The binder, an antibody Fv, covers a helix face, the neighbouring strands and several loops of an OmpA-like domain-containing protein from an unclassified Halomonas. This surface combines a hydrophobic patch with several arginines. All structures and binding changes described here are computed predictions, not experimental observations.

Target: MLGAFEGDVSVEGHTDSIPIATARFPSNWELSSARAIAVLRYLAELGIDIERLRAVGYAETRPLESNDSAEGRAMNRRVELLLKQELGAR

Starting binder: VH: DVQLKQSGPGLVQPSQSLSITCTVSGFPLSSNIVHWVRQSPGKGLEWLGVIISEEFIAYNAAFISRLTISKDNSKSQVFFKMNSLQANDTGIYYCGRDEFGLEIDYWGQGTSVTVSS VL: DIQMTQTTSSLSASLGDRVTISCRASQDISDYLNWYQQKPDGTVKLLIYYADSLESGVPSRFSGSGSGTDYSLTISNLEQEDIATYFCQQALRLRLTFGGGTKLEIK

Backbone model:
Amino acid sequence: MLGAFEGDVSVEGHTDSIPIATARFPSNWELSSARAIAVLRYLAELGIDIERLRAVGYAETRPLESNDSAEGRAMNRRVELLLKQELGAR
Amino acid sequence: DVQLKQSGPGLVQPSQSLSITCTVSGFPLSSNIVHWVRQSPGKGLEWLGVIISEEFIAYNAAFISRLTISKDNSKSQVFFKMNSLQANDTGIYYCGRDEFGLEIDYWGQGTSVTVSS
Amino acid sequence: DIQMTQTTSSLSASLGDRVTISCRASQDISDYLNWYQQKPDGTVKLLIYYADSLESGVPSRFSGSGSGTDYSLTISNLEQEDIATYFCQQALRLRLTFGGGTKLEIK
């Protein structure tokens, strides 16, 4: 279902606290940003106007659950879509 | 543990519908992306669609007229329904999680579907 | 649509060999290339994402390389458990597309 929502969309990527360090992803910052960008690109292919989209990577800085357990880390590895109106996002 | 468990194998008569439920665990469905892919003798691996959120769903254009993907976040279930099956729809149907927005890192066990000719 | 081609449909090798499987895209896919292993029982597993990044839990004898339109999966020190079909997949654009697969057999 394409284009039903007409406001802005912020695509927000998150990791758990386990460090990544590869040539492609030197840190969780690159990983979370790439994750957000990939989803943004899917939305653009669905026909969402690219001027309505932004991608944000948070790395491990915004946990939903404790990173001390596997269950908590699984909850933290996520992409969130924030559907925003003209009031702007922080 | 990340798992995607699919409803069991199916024998489908021509022109009937296929329904598959993909039940996920080990991650929150509300903030994760799920793809559907099938494997058939004639077409190999073929992407069918993706549910990014309840508001953003993309379909392979060849299937859009007869395929519906939906989900229930509270039940951790993704639903796949395809109508008007024919013999060339015979194959193995997979759901899969897209953690990075770049790949399908965990796959369901597959649902074997046979459509009598 | 981006077409993915694996020209070798099957390959035989001996245990301990180094095996390379090739994949070509019909256009530049900027390293948006994944490799999957499908075991004979139908189980599918991600091996390599983003052309050369090894998925967690995958043995280090697997590696990916390439750029642009030409990509390769290499298995060093081939083991019995590596009997499988290997697929490449581009992740640059929807509709996601897969190579035809390369079936690996042990002599």
């Amino acid at each position: 279902m394409l284009g039903a929502f007409e406001g802005d969309v912020s695509v927000e990527g998150h990791t758990d606290s386990i460090p990544i360090a590869t040539a492609r992803f030197p840190s969780n910052w690159e990983l979370s940003s790439a994750r957000a960008i990939a989803v943004l690109r899917y939305l653009a292919e669905l026909g969402i106007d690219i001027e309505r989209l932004r991608a944000v990577g948070y790395a491990e800085t915004r946990p939903l659950e404790s990173n001390d357990s596997a269950e908590g880390r699984a909850m933290n590895r996520r992409v969130e879509l924030l559907l925003k109106q003209e009031l702007g996002a922080r | 543990d990340v798992q995607l468990k699919q409803s069991g194998p199916g024998l489908v008569q021509p022109s009937q519908s296929l329904s598959i439920t993909c039940t996920v665990s080990g991650f929150p469905l509300s903030s994760n992306i799920v793809h559907w892919v099938r494997q058939s003798p004639g077409k190999g691996l073929e992407w069918l669609g993706v549910i990014i959120s309840e508001e953003f769903i993309a379909y392979n254009a060849a299937f859009i007229s007869r395929l519906t993907i939906s989900k229930d976040n509270s039940k951790s279930q993704v639903f796949f329904k395809m109508n008007s099956l024919q013999a060339n729809d015979t194959g193995i149907y997979y759901c899969g999680r897209d953690e990075f927005g770049l790949e399908i890192d965990y796959w369901g066990q597959g649902t074997s579907v046979t459509v009598s000719s | 649509d981006i077409q993915m081609t694996q020209t070798t449909s099957s390959l035989s090798a001996s245990l301990g060999d180094r095996v390379t499987i090739s994949c070509r895209a019909s256009q530049d896919i900027s390293d948006y290339l994944n490799w999957y292993q499908q075991k004979p029982d139908g189980t599918v597993k991600l091996l390599i994402y983003y052309a050369d990044s090894l998925e967690s839990g995958v043995p280090s004898r697997f590696s990916g390389s390439g750029s642009g339109t030409d990509y390769s999966l290499t298995i060093s020190n081939l083991e019995q458990e590596d009997i499988a079909t290997y697929f490449c997949q581009q992740a640059l654009r929807l509709r996601l597309t897969f190579g035809g697969g390369t079936k690996l057999e042990i002599k």

Numbering is sequential along each chain, not by an antibody scheme. At the start, heavy-chain I33, I52 and F56 cover the target's hydrophobic patch, including V39, Y42, L43 and L81, while heavy-chain S31 pairs backbone to backbone with target V79. Light-chain D31 and D52 form salt bridges with target R24. Each mutant is built on, and compared with, the current lead, the best design so far.

If the binder carries heavy-chain G26V + heavy-chain G101V + light-chain Y49L, does its predicted binding get stronger?

Result: No, it is predicted to weaken. Heavy-chain 101 loses its backbone hydrogen bond to target Y42, perhaps because valine restricts a loop shape that glycine allows. The other two positions make only marginal contacts, but no edit is tested alone.

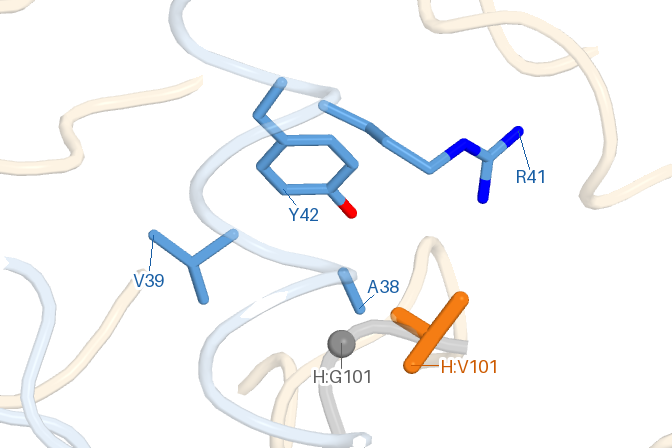
Heavy-chain G101V near target A38 and Y42, with the old side chain gray, the new one orange and target residues blue. In every panel, a dashed line is a polar contact in that particular model; the text follows the consensus of the predictions, so the two can differ.

Does heavy-chain P28I + heavy-chain I57Q + light-chain D31T make this a weaker binder in the model?

Result: Yes, a weaker one is predicted. Light-chain T31 offers target R24 a neutral hydrogen bond in place of a salt bridge, a plausible cost. Heavy-chain I28 rests on target M75 as proline does, and heavy-chain Q57 stays peripheral.

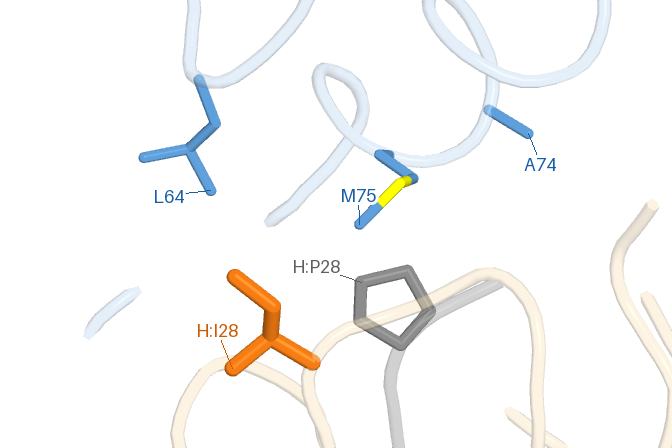
Heavy-chain P28I beside target L64, A74 and M75.

Is the light-chain Y32L mutant a weaker or stronger predicted partner for the target?

Result: Stronger, the prediction suggests, and it becomes the current lead. The tyrosine only grazes target R41 and the leucine has no lasting target contact, so the contacts do not explain the gain.

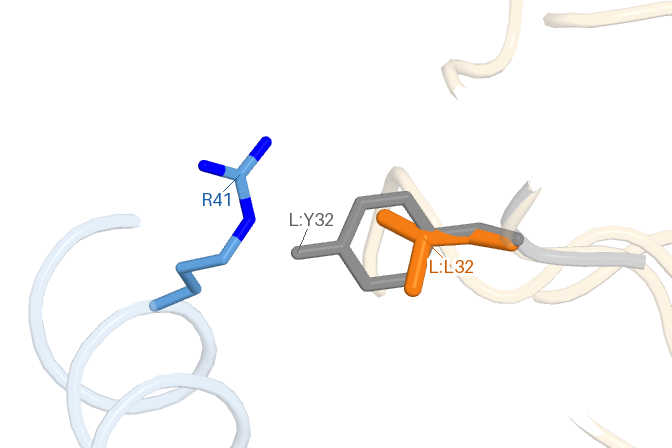
Light-chain Y32L near target R41.

Is heavy-chain I57V + heavy-chain F100L + light-chain R93T expected to make the binder stickier?

Result: No, it is expected to be less sticky. In the current lead, heavy-chain F100 spans target R35, R77, R78 and V79, whereas leucine reaches only L31 and R35. Light-chain T93 also largely gives up the arginine's contact with acidic target E45. Either loss could matter.

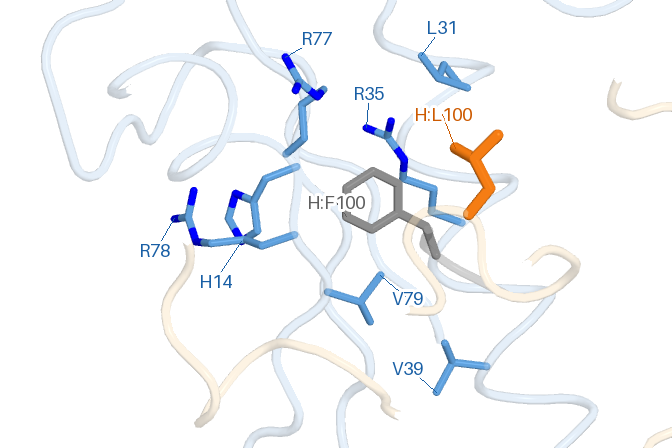
Heavy-chain F100L among target L31, R35, R77, R78 and V79.

What would you expect from light-chain L94V alone?

Result: Expect weaker binding. Valine keeps the packing against target Y42 and the backbone hydrogen bond to E45, and adds packing on E45. Elsewhere, heavy-chain F100 slips off target R78 and V79, which may outweigh that addition.

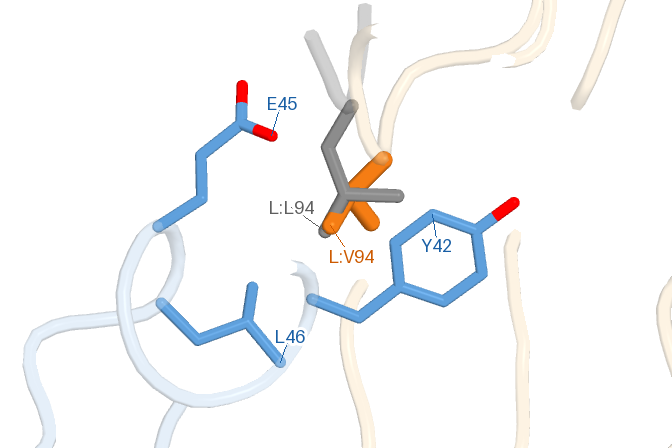
Light-chain L94V beside target Y42, E45 and L46.

Were the binder to carry light-chain D52P, how would it fare against the current lead?

Result: Far worse, by prediction. Proline removes a salt bridge to target R24 and may also distort the loop. Across the interface, heavy-chain I52 loses target L43, and heavy-chain F100 loses target R78 and V79.

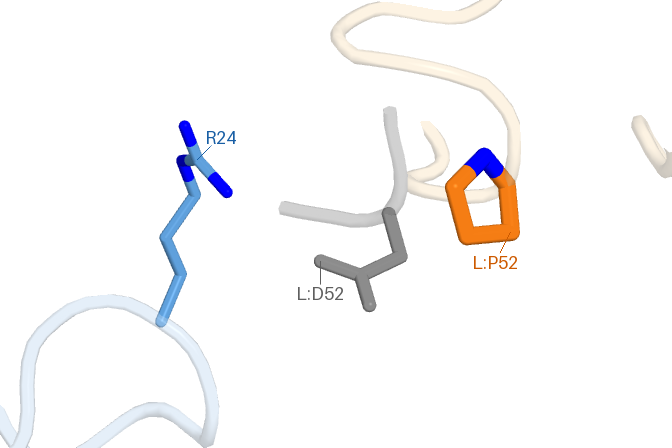
Light-chain D52P near target R24.

With heavy-chain I33R + light-chain D31E + light-chain R93F, does modelled binding get stronger?

Result: No, it weakens greatly in the model. Heavy-chain R33 keeps target V39 and adds Y42, but putting a charge on this hydrophobic surface is probably costly. Light-chain E31 loses the salt bridge to target R24 despite keeping its charge, while light-chain F93 still lies against target E45.

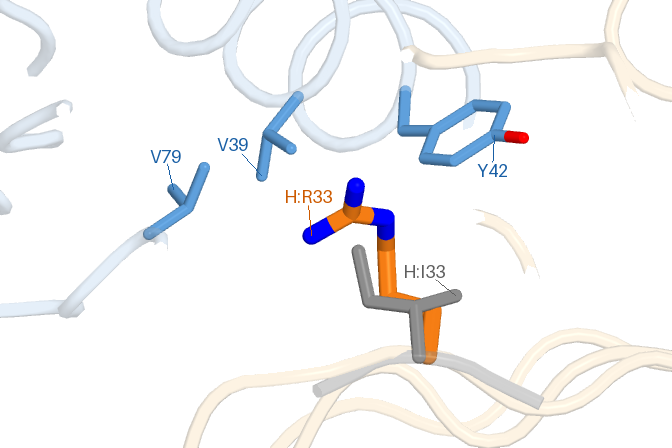
Heavy-chain I33R beside target V39, Y42 and V79.

Can you tell whether heavy-chain A58V weakens predicted binding?

Result: Yes, the predicted loss is large. Both side chains touch target L46, but with valine, heavy-chain F100 leaves target R78 and V79. Extra bulk at a snug spot may shift how the heavy chain sits.

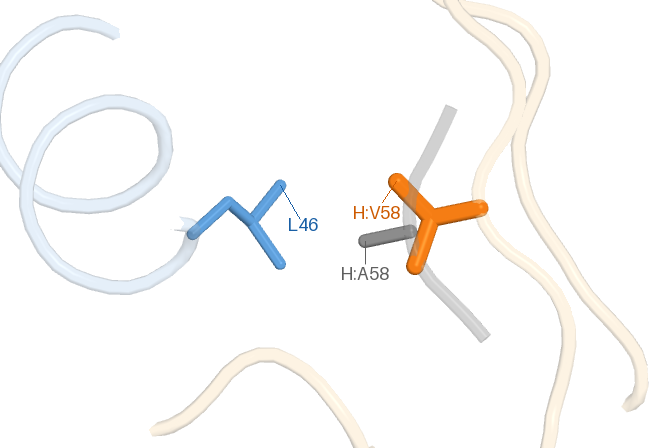
Heavy-chain A58V against target L46.

Is heavy-chain E54K + light-chain S53D + light-chain L94V a weaker or stronger partner in the model?

Result: Stronger, as modelled, and all three edits join the current lead. Light-chain D53 turns a glancing contact with target R24 into a salt bridge. Light-chain V94 now packs against target L46 as well as Y42 and E45, while heavy-chain 54 has no stable contact either way. Since L94V loses alone, the gain seems to need at least one companion, plausibly the new acid.

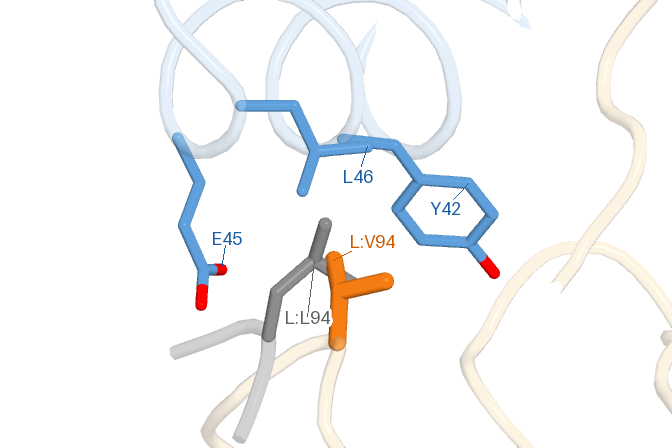
Light-chain L94V with target Y42, E45 and L46.

Should we expect heavy-chain P28A + heavy-chain F100L + light-chain V94Y to make the binder stickier?

Result: No, expect it to be much less sticky. Heavy-chain A28 keeps target M75 but drops L64 and R78, and heavy-chain L100 drops target V39, R78 and V79. Light-chain Y94 loses the backbone hydrogen bond to target E45, so all three may contribute.

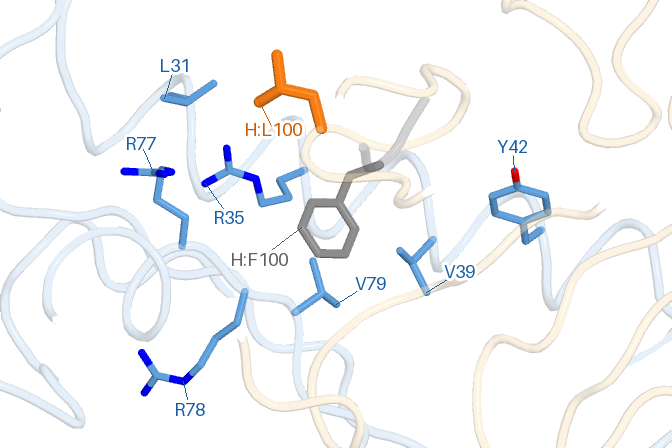
Heavy-chain F100L among target L31, R35, V39, R78 and V79.

What would you expect if light-chain A91S is applied?

Result: Expect much weaker binding. Neither residue holds a contact with the target, so the interface offers no explanation. A polar hydroxyl might disturb packing within the antibody.

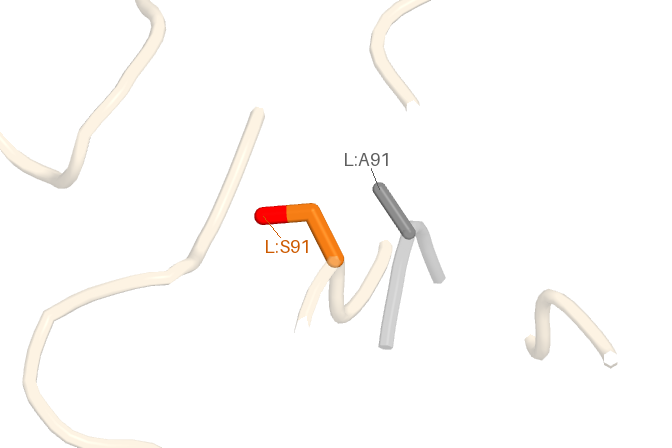
Light-chain A91S, with no target residue near enough to draw.

How would heavy-chain N32Y + light-chain A91S fare relative to the current lead?

Result: Worse, the model predicts. Heavy-chain Y32 packs against target R77 and R78, which asparagine only brushes, and hydrogen-bonds to the R77 backbone. However, heavy-chain G101 and L102 lose their backbone hydrogen bonds to target Y42. The setback is smaller than with A91S alone, suggesting that the tyrosine partly compensates.

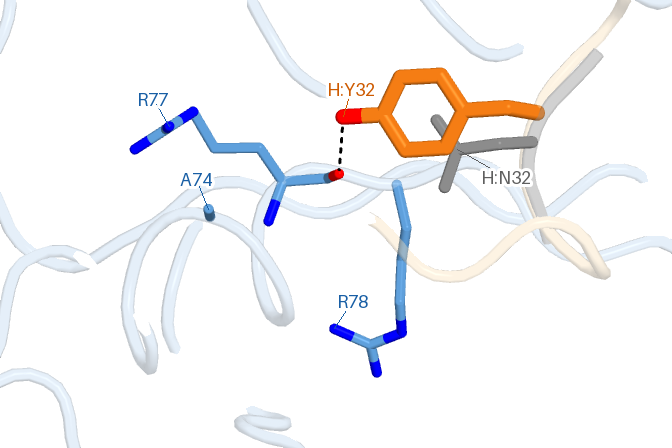
Heavy-chain N32Y beside target A74, R77 and R78.

If the binder carries heavy-chain G26A + heavy-chain F100L, does computed binding strengthen?

Result: No, computed binding falls sharply. Heavy-chain 26 remains at the fringe of target A74 and M75, while heavy-chain L100 holds only target R35, losing V39, R78 and V79. The missing aromatic ring is the likelier cause.

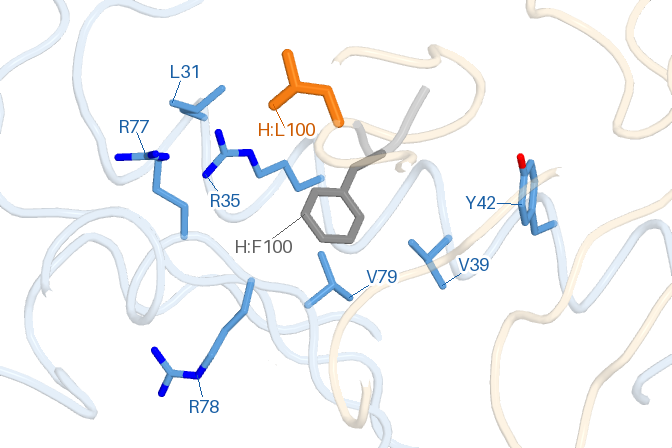
Heavy-chain F100L with target R35, V39, R78 and V79.

Does heavy-chain N32Y + heavy-chain E55R + light-chain V94L give a weaker predicted binder?

Result: Yes, it is predicted to be weaker. Heavy-chain Y32 again engages target R77 and R78, but light-chain L94 lacks valine's contact with target L46. Heavy-chain 55 stays against target L83 with its charge reversed. Either of these last two edits might outweigh the tyrosine's contacts.

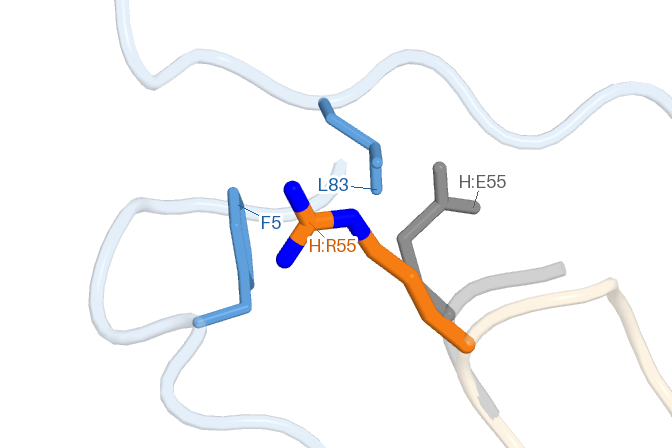
Heavy-chain E55R near target F5 and L83.

Is the heavy-chain S31P + heavy-chain F56Q mutant modelled as a weaker or stronger partner?

Result: Far weaker in the model, and the binder shifts position. Heavy-chain P31, lacking a backbone NH, loses the pairing with target V79. Polar heavy-chain Q56 abandons the hydrophobic cluster of target M1, V9, L43, I48 and L81. Two likely anchors go at once, so their shares cannot be separated.

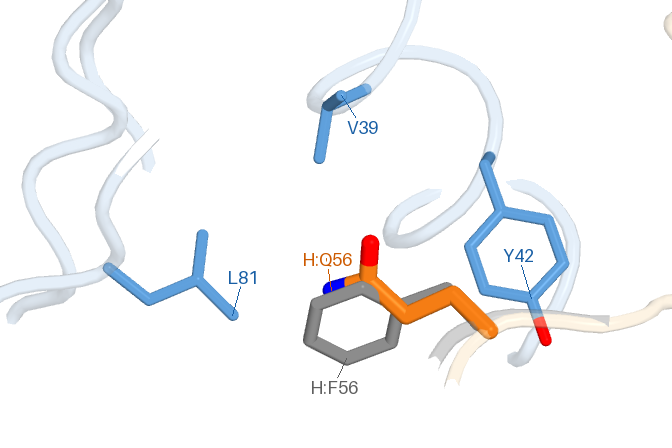
Heavy-chain F56Q near target V39, Y42 and L81, with the old binder laid onto the new pose.

Is heavy-chain S53N + heavy-chain F100L predicted to make the binder stickier?

Result: No, it is predicted to be far less sticky. Heavy-chain 53 merely skims target L81 either way. Leucine at heavy-chain 100 again settles on target L31 and R35, apparently unable to bridge helix and strand as phenylalanine does.

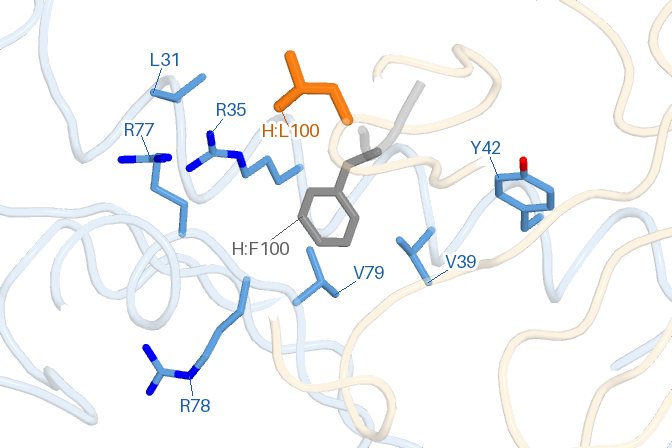
Heavy-chain F100L near target L31, R35, V39 and V79.

What would you expect from heavy-chain N32Y + heavy-chain E99D?

Result: Expect stronger binding, and both edits enter the current lead. Heavy-chain Y32 adds its packing on target R77 and R78 and its hydrogen bond to the R77 backbone, while the bonds to target Y42 survive. Heavy-chain 99 has no persistent contact before or after. The tyrosine is the visible gain, though the shorter acid may help indirectly.

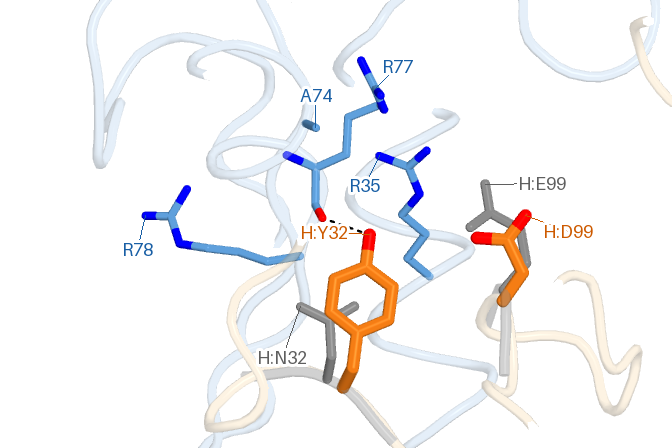
Heavy-chain N32Y + heavy-chain E99D with target R35, A74, R77 and R78.

Were the binder to carry heavy-chain L102F + light-chain V94I, how would it compare with the current lead?

Result: It is predicted to fare far worse. Heavy-chain F102 keeps both the packing and the backbone hydrogen bond with target Y42, while light-chain I94 loses target L46. That hardly explains so large a drop, though two bigger side chains may crowd Y42.

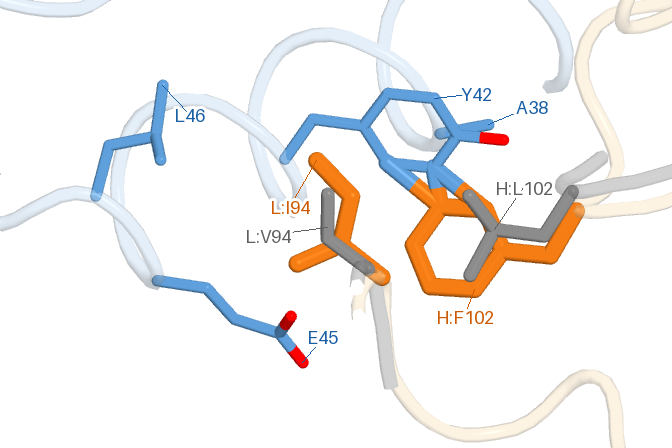
Heavy-chain L102F + light-chain V94I around target A38, Y42, E45 and L46.

The best design overall carries heavy-chain N32Y + E54K + E99D and light-chain Y32L + S53D + L94V. It is predicted to bind far better than the start, with a confidently modelled interface.

Final binder: VH: DVQLKQSGPGLVQPSQSLSITCTVSGFPLSSYIVHWVRQSPGKGLEWLGVIISKEFIAYNAAFISRLTISKDNSKSQVFFKMNSLQANDTGIYYCGRDDFGLEIDYWGQGTSVTVSS VL: DIQMTQTTSSLSASLGDRVTISCRASQDISDLLNWYQQKPDGTVKLLIYYADDLESGVPSRFSGSGSGTDYSLTISNLEQEDIATYFCQQALRVRLTFGGGTKLEIK

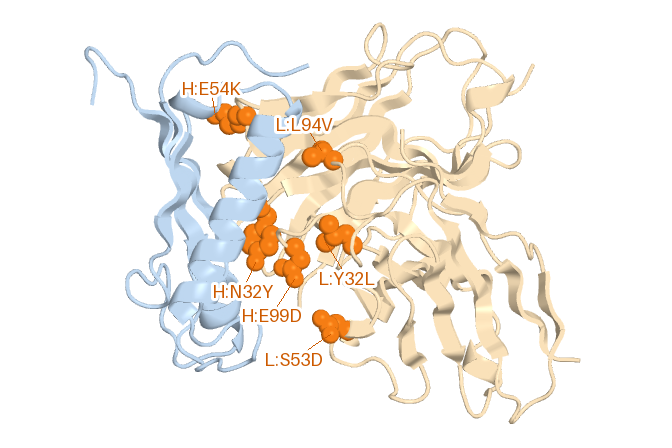
The final complex, with the target pale blue, the binder pale orange and side chains that differ from the start as orange spheres.

For this target, the predictions favor aromatic side chains at three heavy-chain positions: F100 across target R35, V39, R78 and V79, F56 in the hydrophobic cluster around target L43 and L81, and Y32 against target R77 and R78. They also favor keeping the backbone hydrogen bonds from heavy-chain S31 to target V79 and from heavy-chain G101 and L102 to target Y42. Much of this evidence comes from combined edits.

Along the helix, the favored side chains are nonpolar: isoleucine at heavy-chain 33, a small alanine at heavy-chain 58, and valine at light-chain 94, though the valine succeeds only with accompanying edits. Light-chain aspartates near target R24 seem useful, although their salt bridges do not persist in the final model. The predictions argue against leucine at heavy-chain 100, charged or polar replacements on the hydrophobic patch, extra bulk around target Y42 and L46, proline at heavy-chain 31 or light-chain 52, and serine at light-chain 91.